Variants of a nanobody against an ATP-cone domain-containing protein

The target is an ATP-cone domain-containing protein, with the sequence: MVKFMARQGGLIDFDVNQIIQSIMAAQEAVEMSSFDQALQIAMIVQGKYLHQLVVTPHEIDEEVEDLLMELNPKVARAYITRRVTKLVTQDLQNAAGNQ

The starting nanobody, numbered sequentially along its chain, is: EVQLVESGGGVVQPGGSLRLSCAASGFPISSRQMYWYRQAAGIERELIASILPRGTTYYVDSVKGRFTISRDNSENTMYLQMNSLRAEDTGLYYCAKLDESRLGGRIRSLRSLLVWGQGTLVTVSS

Predicted structure:
């Protein structure tokens, strides 16, 4: 099983379904849902990192973004936007939450 | 030398069954994530199924429940059992693996990342 190293520290178990879900969320944002395309991309990315013990979210995101840009640039832009928005939202919540 | 050779294609009636084979050489098939793709006329190749080294399988929705991927590690061969075949299953079927020599590159073409067999033709026709 490939494990992620999260940007905020720590390791989590990698599950290819998380990649599929992230792609499908981006597809849904632009009304272009396709499980088959999400599966195709996720299987290629998983295959690339098959023998690597630790994979970073950055590595996964770069590969997904590159493949989406080839296959569907509109979804690729949505994927990037969602990722950046999540990072900004998390930073705001951490600062506000101080708890 | 890495080679993938598909076989088992043919003409079959709707509702029929076929079993495709992908004979691999140059690498242990159990050590790699393997893929089945198909290509209908006028359409880009599409992923239909994948199998991981540990045996976990994934299928696109259009073939789930009808197609089963398996392998025989002692024969270094992967299989695709296709049941309840439909006219839309007609096409050229390929097995594939990632080209490990291309994994460090920044060029992101799906076709250039994969090593392909020659394909085997499946025709579903009344």
């Amino acid at each position: 099983m490939v494990k992620f190293m999260a940007r905020q520290g720590g390791l989590i178990d990698f599950d290819v379904n998380q990649i599929i879900q992230s792609i499908m969320a981006a597809q849904e944002a632009v009304e272009m849902s396709s499980f088959d395309q999400a599966l195709q991309i996720a299987m290629i990315v998983q295959g690339k990192y098959l023998h690597q013990l630790v994979v970073t979210p950055h590595e996964i995101d770069e590969e997904v973004e590159d493949l989406l840009m080839e296959l569907n640039p509109k979804v690729a832009r949505a994927y990037i936007t969602r990722r950046v928005t999540k990072l900004v939202t998390q930073d705001l919540q951490n600062a506000a939450g101080n708890q | 030398e890495v080679q993938l050779v598909e076989s088992g294609g043919g003409v079959v009636q709707p509702g029929g069954s076929l079993r495709l084979s992908c004979a691999a050489s140059g690498f242990p098939i159990s050590s790699r994530q393997m893929y089945w793709y198909r290509q209908a006329a006028g359409i880009e190749r599409e992923l239909i199924a994948s199998i991981l080294p540990r045996g976990t399988t994934y299928y696109v929705d259009s073939v789930k429940g009808r197609f089963t991927i398996s392998r025989d590690n002692s024969e270094n061969t992967m299989y695709l059992q296709m049941n309840s075949l439909r006219a839309e299953d007609t096409g050229l079927y390929y097995c594939a693996k990632l080209d490990e020599s291309r994994l460090g590159g920044r060029i992101r073409s799906l076709r250039s990342l994969l090593v392909w067999g020659q394909g085997t033709l499946v025709t579903v026709s009344s």

All structures and binding changes described here come from computation, and none has been checked by measurement.

(1) The mutation L52→N, in CDR2, is predicted to be severely damaging relative to the starting design, which serves as the first template. The binder's L52 rests against target Q46, whereas the asparagine variant cannot be placed on the target with confidence. Although two amides can hydrogen bond, the result suggests that Q46 is better served here by a nonpolar surface to lie against.

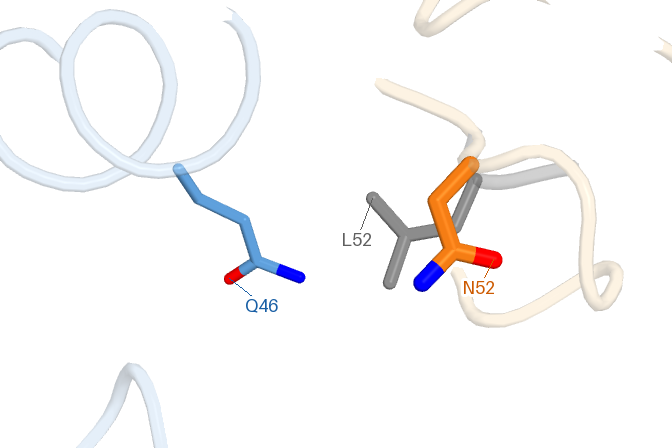
L52→N on the template's pose beside target Q46, with the old side chain in gray, the new one in orange and the target in blue. These views use one predicted model apiece and draw its polar contacts as dashes; the text goes by what most predictions agree on, which may be fewer bonds.

(2) With R106→K in CDR3, computed binding goes down sharply, and the template is unchanged. The binder's R106 forms a salt bridge with target D66, and no reliable complex emerges with lysine. Since the charge is retained, the reach or shape of the guanidinium group may matter, either at the interface or within the loop.

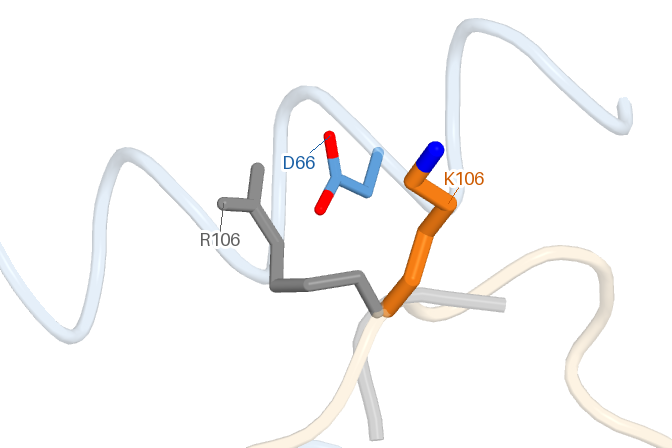
R106→K laid onto the template's pose, next to target D66.

(3) The CDR1 variant Q33→Y is expected to be a much weaker binder. In the template, Q33 hydrogen bonds to the backbone of target M43 and G47 and lies against G47, where the lack of a side chain leaves the helix open to close approach. The variant has no dependable binding mode, plausibly because a rigid ring cannot fit where the slender amide does.

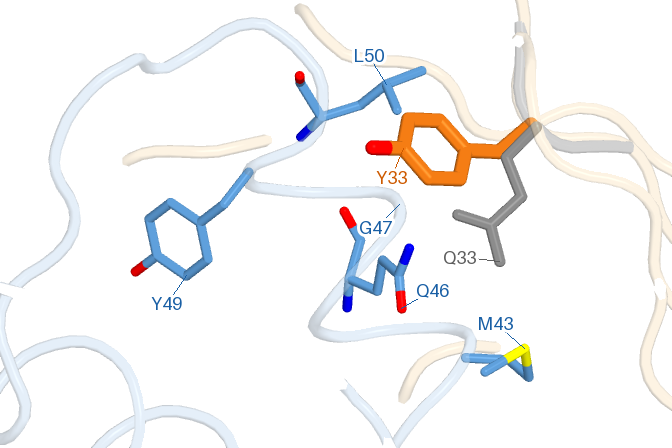
Q33→Y on the template's pose, with target M43, Q46, G47, Y49 and L50.

(4) The CDR2 pair S50→N/L52→Y scores far below the template in the predictions. The binder's S50 sits against target M43 and its L52 against target Q46, but with both replaced the placement of the nanobody is uncertain. Each new side chain is larger and could crowd the helix, though their effects cannot be separated here.

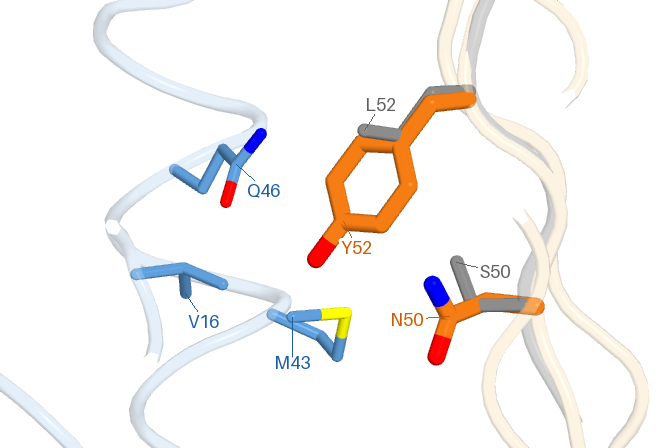
S50→N/L52→Y on the template's pose, with target V16, M43 and Q46.

(5) Computed binding also goes down steeply for L52→F. Phenylalanine preserves the nonpolar character of the leucine that meets target Q46, yet it yields no well-defined complex. Taken with the asparagine variant, this suggests that the position needs both a hydrophobic surface and something close to the size and shape of leucine.

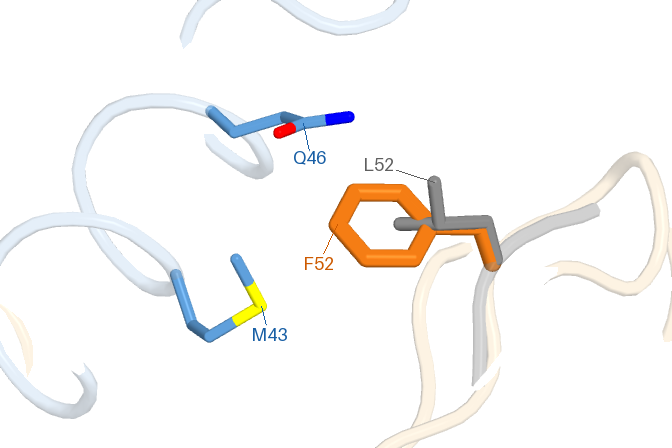
L52→F on the template's pose, beside target M43 and Q46.

(6) R106→F is predicted to be highly damaging, so the starting design remains the template. Phenylalanine cannot reproduce the arginine's salt bridge to target D66, and the modelled complex is too uncertain to show new contacts. Because lysine also fares badly, loss of charge is unlikely to be the whole explanation.

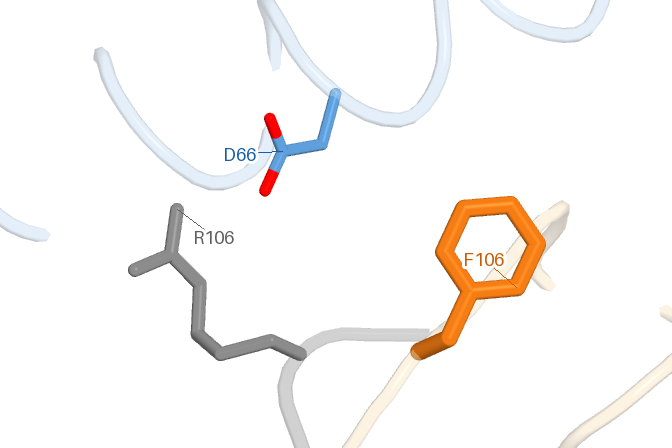
R106→F on the template's pose, with target D66.

(7) The combination R54→D/L110→I, in CDR2 and CDR3, is predicted to be advantageous and becomes the template. The binder's R54 only grazes target M1, and D54 has no lasting partner. I110 retains the leucine's packing against target Q40, I44 and L71 and its backbone hydrogen bond to E70, and it also reaches target L67. Elsewhere, binder L47 loses a backbone hydrogen bond to target Q40. Isoleucine may fit this largely nonpolar patch more fully, but the charge reversal could also contribute, and neither mutation is tested alone.

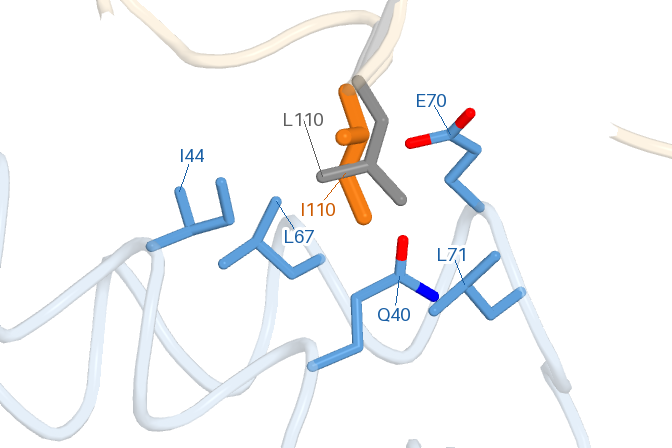
L110→I among target Q40, I44, L67, E70 and L71.

(8) On the new template, Q33→E sends computed binding far down. The glutamine's hydrogen bonds to the backbone of target M43 and G47 give way to an unresolved interface. Glutamate has nearly the same shape, but it cannot donate a hydrogen bond and would bring a negative charge toward backbone carbonyls, so the amide NH2 is probably what this site requires.

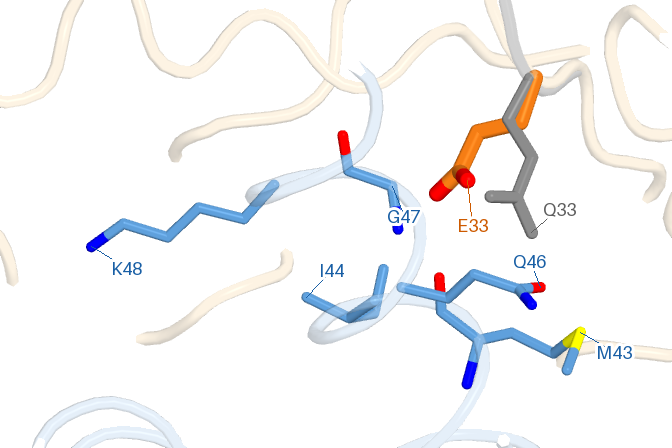
Q33→E on the template's pose, with target M43, I44, Q46, G47 and K48.

(9) A much weaker binder is expected from Y58→D/Y59→P, in CDR2. The template's Y58 covers target V16, L39 and M43, while its Y59 only brushes target F35 and L39. The variant finds no settled orientation. Aspartate is poorly suited to a hydrophobic patch and proline may distort the binder's strand, so either mutation or both could be responsible.

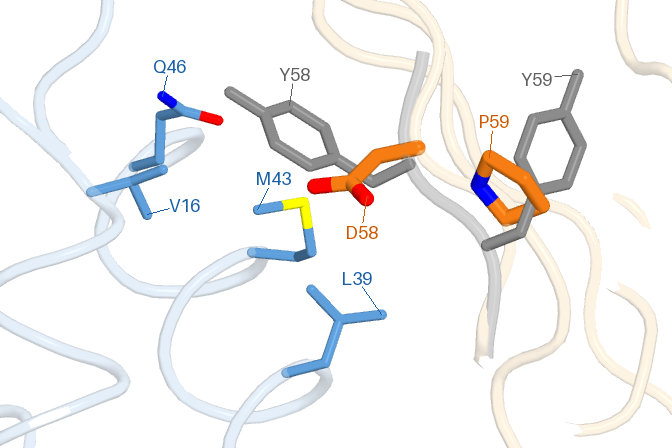
Y58→D/Y59→P on the template's pose, with target V16, L39, M43 and Q46.

(10) The single mutation Y58→I is predicted to be strongly damaging. Isoleucine is chemically compatible with target V16, L39 and M43, which the tyrosine contacts, but the resulting complex is unreliable. A short, branched side chain presumably cannot span the surface that the flat ring covers.

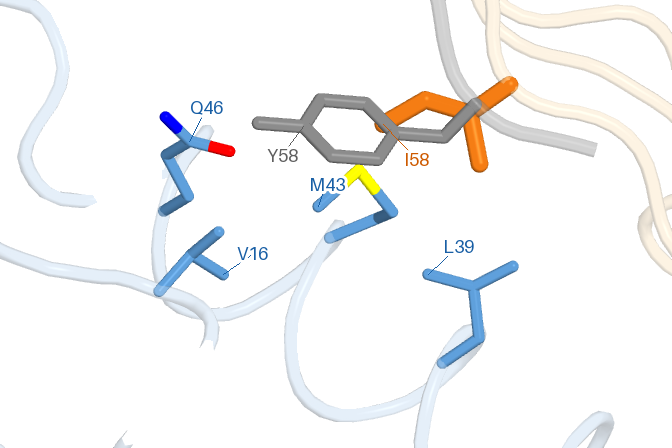
Y58→I with target V16, L39, M43 and Q46.

(11) In the predictions, Q33→E/Y58→M scores far below the template. It removes both the amide that bonds to the target backbone at M43 and G47 and the ring that lies over target V16, L39 and M43, leaving no trustworthy arrangement. Q33→E is already damaging alone, so this variant says little about the methionine.

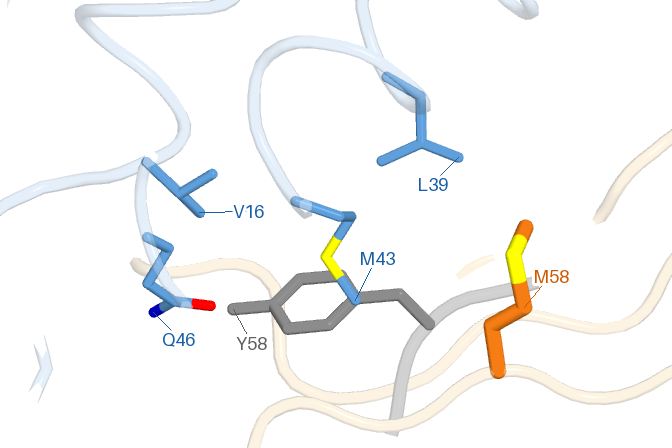
Y58→M with target V16, L39, M43 and Q46.

(12) For Y58→F, computed binding goes down by a wide margin. Phenylalanine could in principle cover target V16, L39 and M43 as tyrosine does, yet the binder can no longer be positioned with confidence. The hydroxyl is the only difference and so appears to matter, although the template's contacts show no hydrogen bond from it and do not explain why.

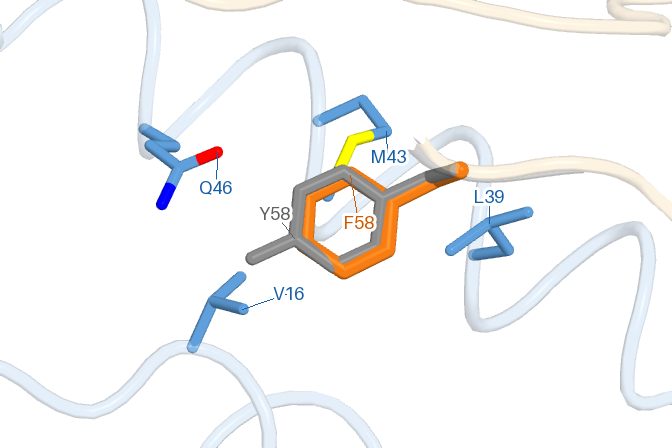
Y58→F on the template's pose, near target V16, L39, M43 and Q46.

(13) L52→N, now made alongside the inherited R54→D/L110→I, is again predicted to be very damaging. As before, leucine lies against target Q46 and asparagine gives no dependable complex. The preference for leucine over a polar residue of similar size thus holds in both backgrounds.

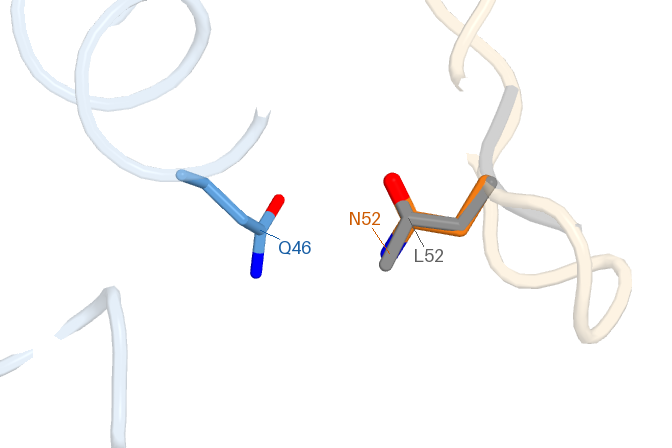
L52→N laid onto the template's pose, next to target Q46.

(14) Y58→M by itself is expected to give a far weaker binder, and the template stays as it is. No convincing interface replaces the tyrosine's packing against target V16, L39 and M43. Methionine is long and nonpolar, but it lacks both the rigid ring and the hydroxyl, which supports the view that hydrophobicity alone is insufficient here.

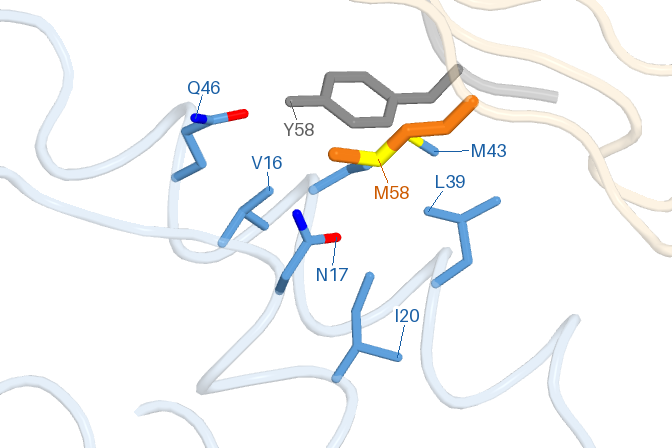
Y58→M with target V16, N17, I20, L39, M43 and Q46.

(15) With L103→R in CDR3, computed binding goes up, and the mutation is carried forward. The binder's L103 lies against target K48 and makes a backbone hydrogen bond to it, whereas R103 has no persistent target contact. The salt bridge from binder R106 to target D66 also disappears, as does the packing of binder I107 against target E63 and L67. These losses do not explain the gain. One possibility is that arginine suits a solvent-facing position and lets the loop settle differently.

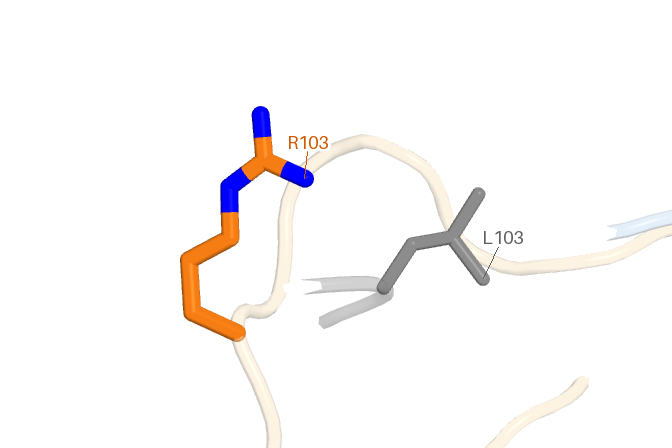
L103→R, with the earlier binder laid onto the new pose and no target residue near enough to draw.

(16) Against this template, Y58→N is predicted to be severely damaging. N58 still touches target L39 and M43 but no longer reaches V16. Other binder contacts go too: Q33 loses a hydrogen bond that it makes to target Q46 in this template, S50 leaves target M43, and I110 leaves target I44. Binder I107 regains target L67, which evidently does not compensate. The spread of these changes suggests that tyrosine helps seat the wider interface.

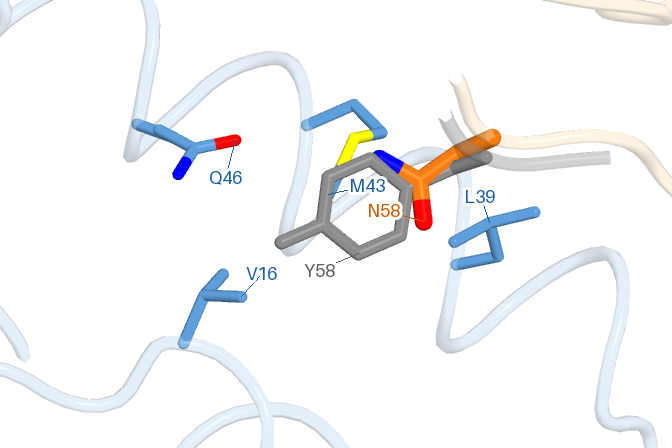
Y58→N with target V16, L39, M43 and Q46.

(17) The modelled Q33→F variant scores far below the template and is not retained. Here the binder's Q33 hydrogen bonds to target Q46 and to the backbone of M43 and G47, while nestling against Q46 and G47. With phenylalanine, the binding mode is uncertain. The ring offers no hydrogen bond donor and, like tyrosine, is probably too bulky for so close an approach.

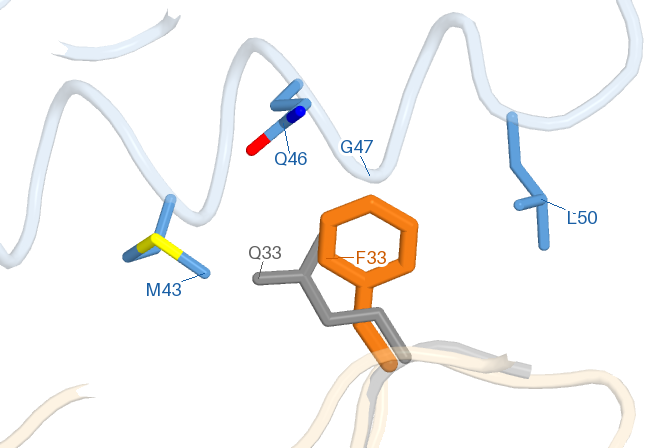
Q33→F with target M43, Q46, G47 and L50.

(18) The CDR3 variant L114→F is expected to be a stronger binder and replaces the template. F114 meets target I44, as the leucine does, but the neighbouring contacts shift. Binder L113 now touches I44 and binder I110 packs against target E70, while binder Y35 and L98 leave I44 and Q33 loses its hydrogen bond to target Q46. The larger ring may reorganize the loop into a better-fitting hydrophobic cluster around I44.

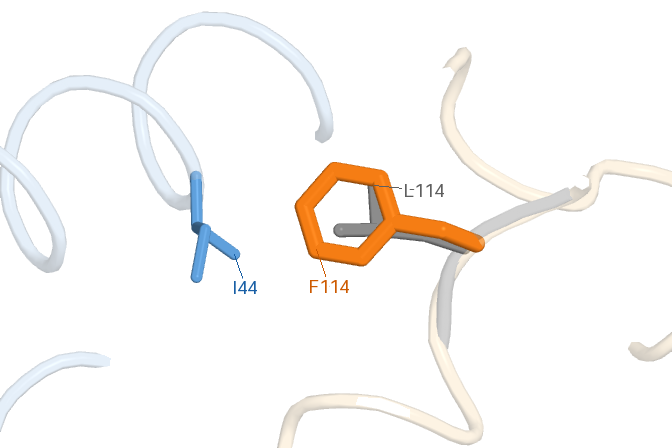
L114→F beside target I44.

The best design overall carries R54→D/L103→R/L110→I/L114→F. It is predicted to be a far stronger binder than the starting nanobody, and its interface is modelled with confidence. Its sequence is: EVQLVESGGGVVQPGGSLRLSCAASGFPISSRQMYWYRQAAGIERELIASILPDGTTYYVDSVKGRFTISRDNSENTMYLQMNSLRAEDTGLYYCAKLDESRRGGRIRSIRSLFVWGQGTLVTVSS

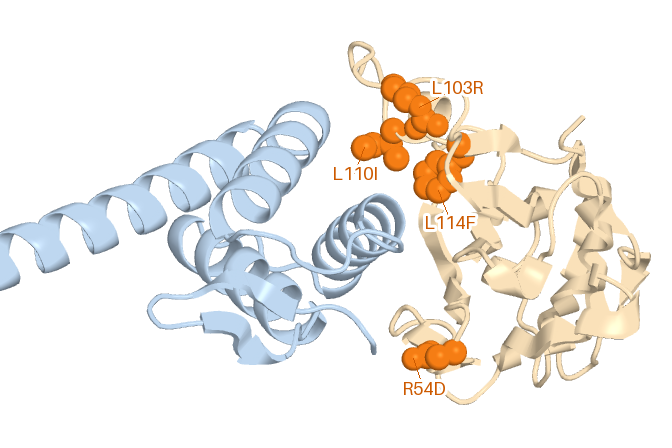
The whole final complex, with the target in pale blue, the binder in pale orange and the side chains that differ from the start as orange spheres.

The predictions favor a binder that covers two neighbouring hydrophobic patches on the target's helices. The first, formed by V16, L39 and M43, takes binder Y58, supported by L47, S50 and Y35. The second, around target I44 and L71, takes the nonpolar CDR3 residues I110, L113 and F114, with phenylalanine preferred to leucine at 114. Nearby, binder L52 meets target Q46, P53 meets target L50, and L98 meets target G47 and K48.

The favored polar contacts are neutral hydrogen bonds, from binder Q33 and Y35 to the target backbone and from binder Y37 to target Q40. Arginine is preferred to leucine at binder position 103 despite having no steady partner, while D54 and I110 are supported only as a pair. Arginine is also preferred to lysine or phenylalanine at 106 in the starting design, although the final interface has no salt bridge to target D66.

The substitutions to avoid, on these predictions, are a ring or a negative charge at binder position 33, asparagine or an aromatic residue at 52, and every tested replacement for tyrosine at 58, even phenylalanine. What the modelled target favors at these positions is a slim hydrogen bond donor, a medium-sized aliphatic side chain and a complete phenol ring, respectively.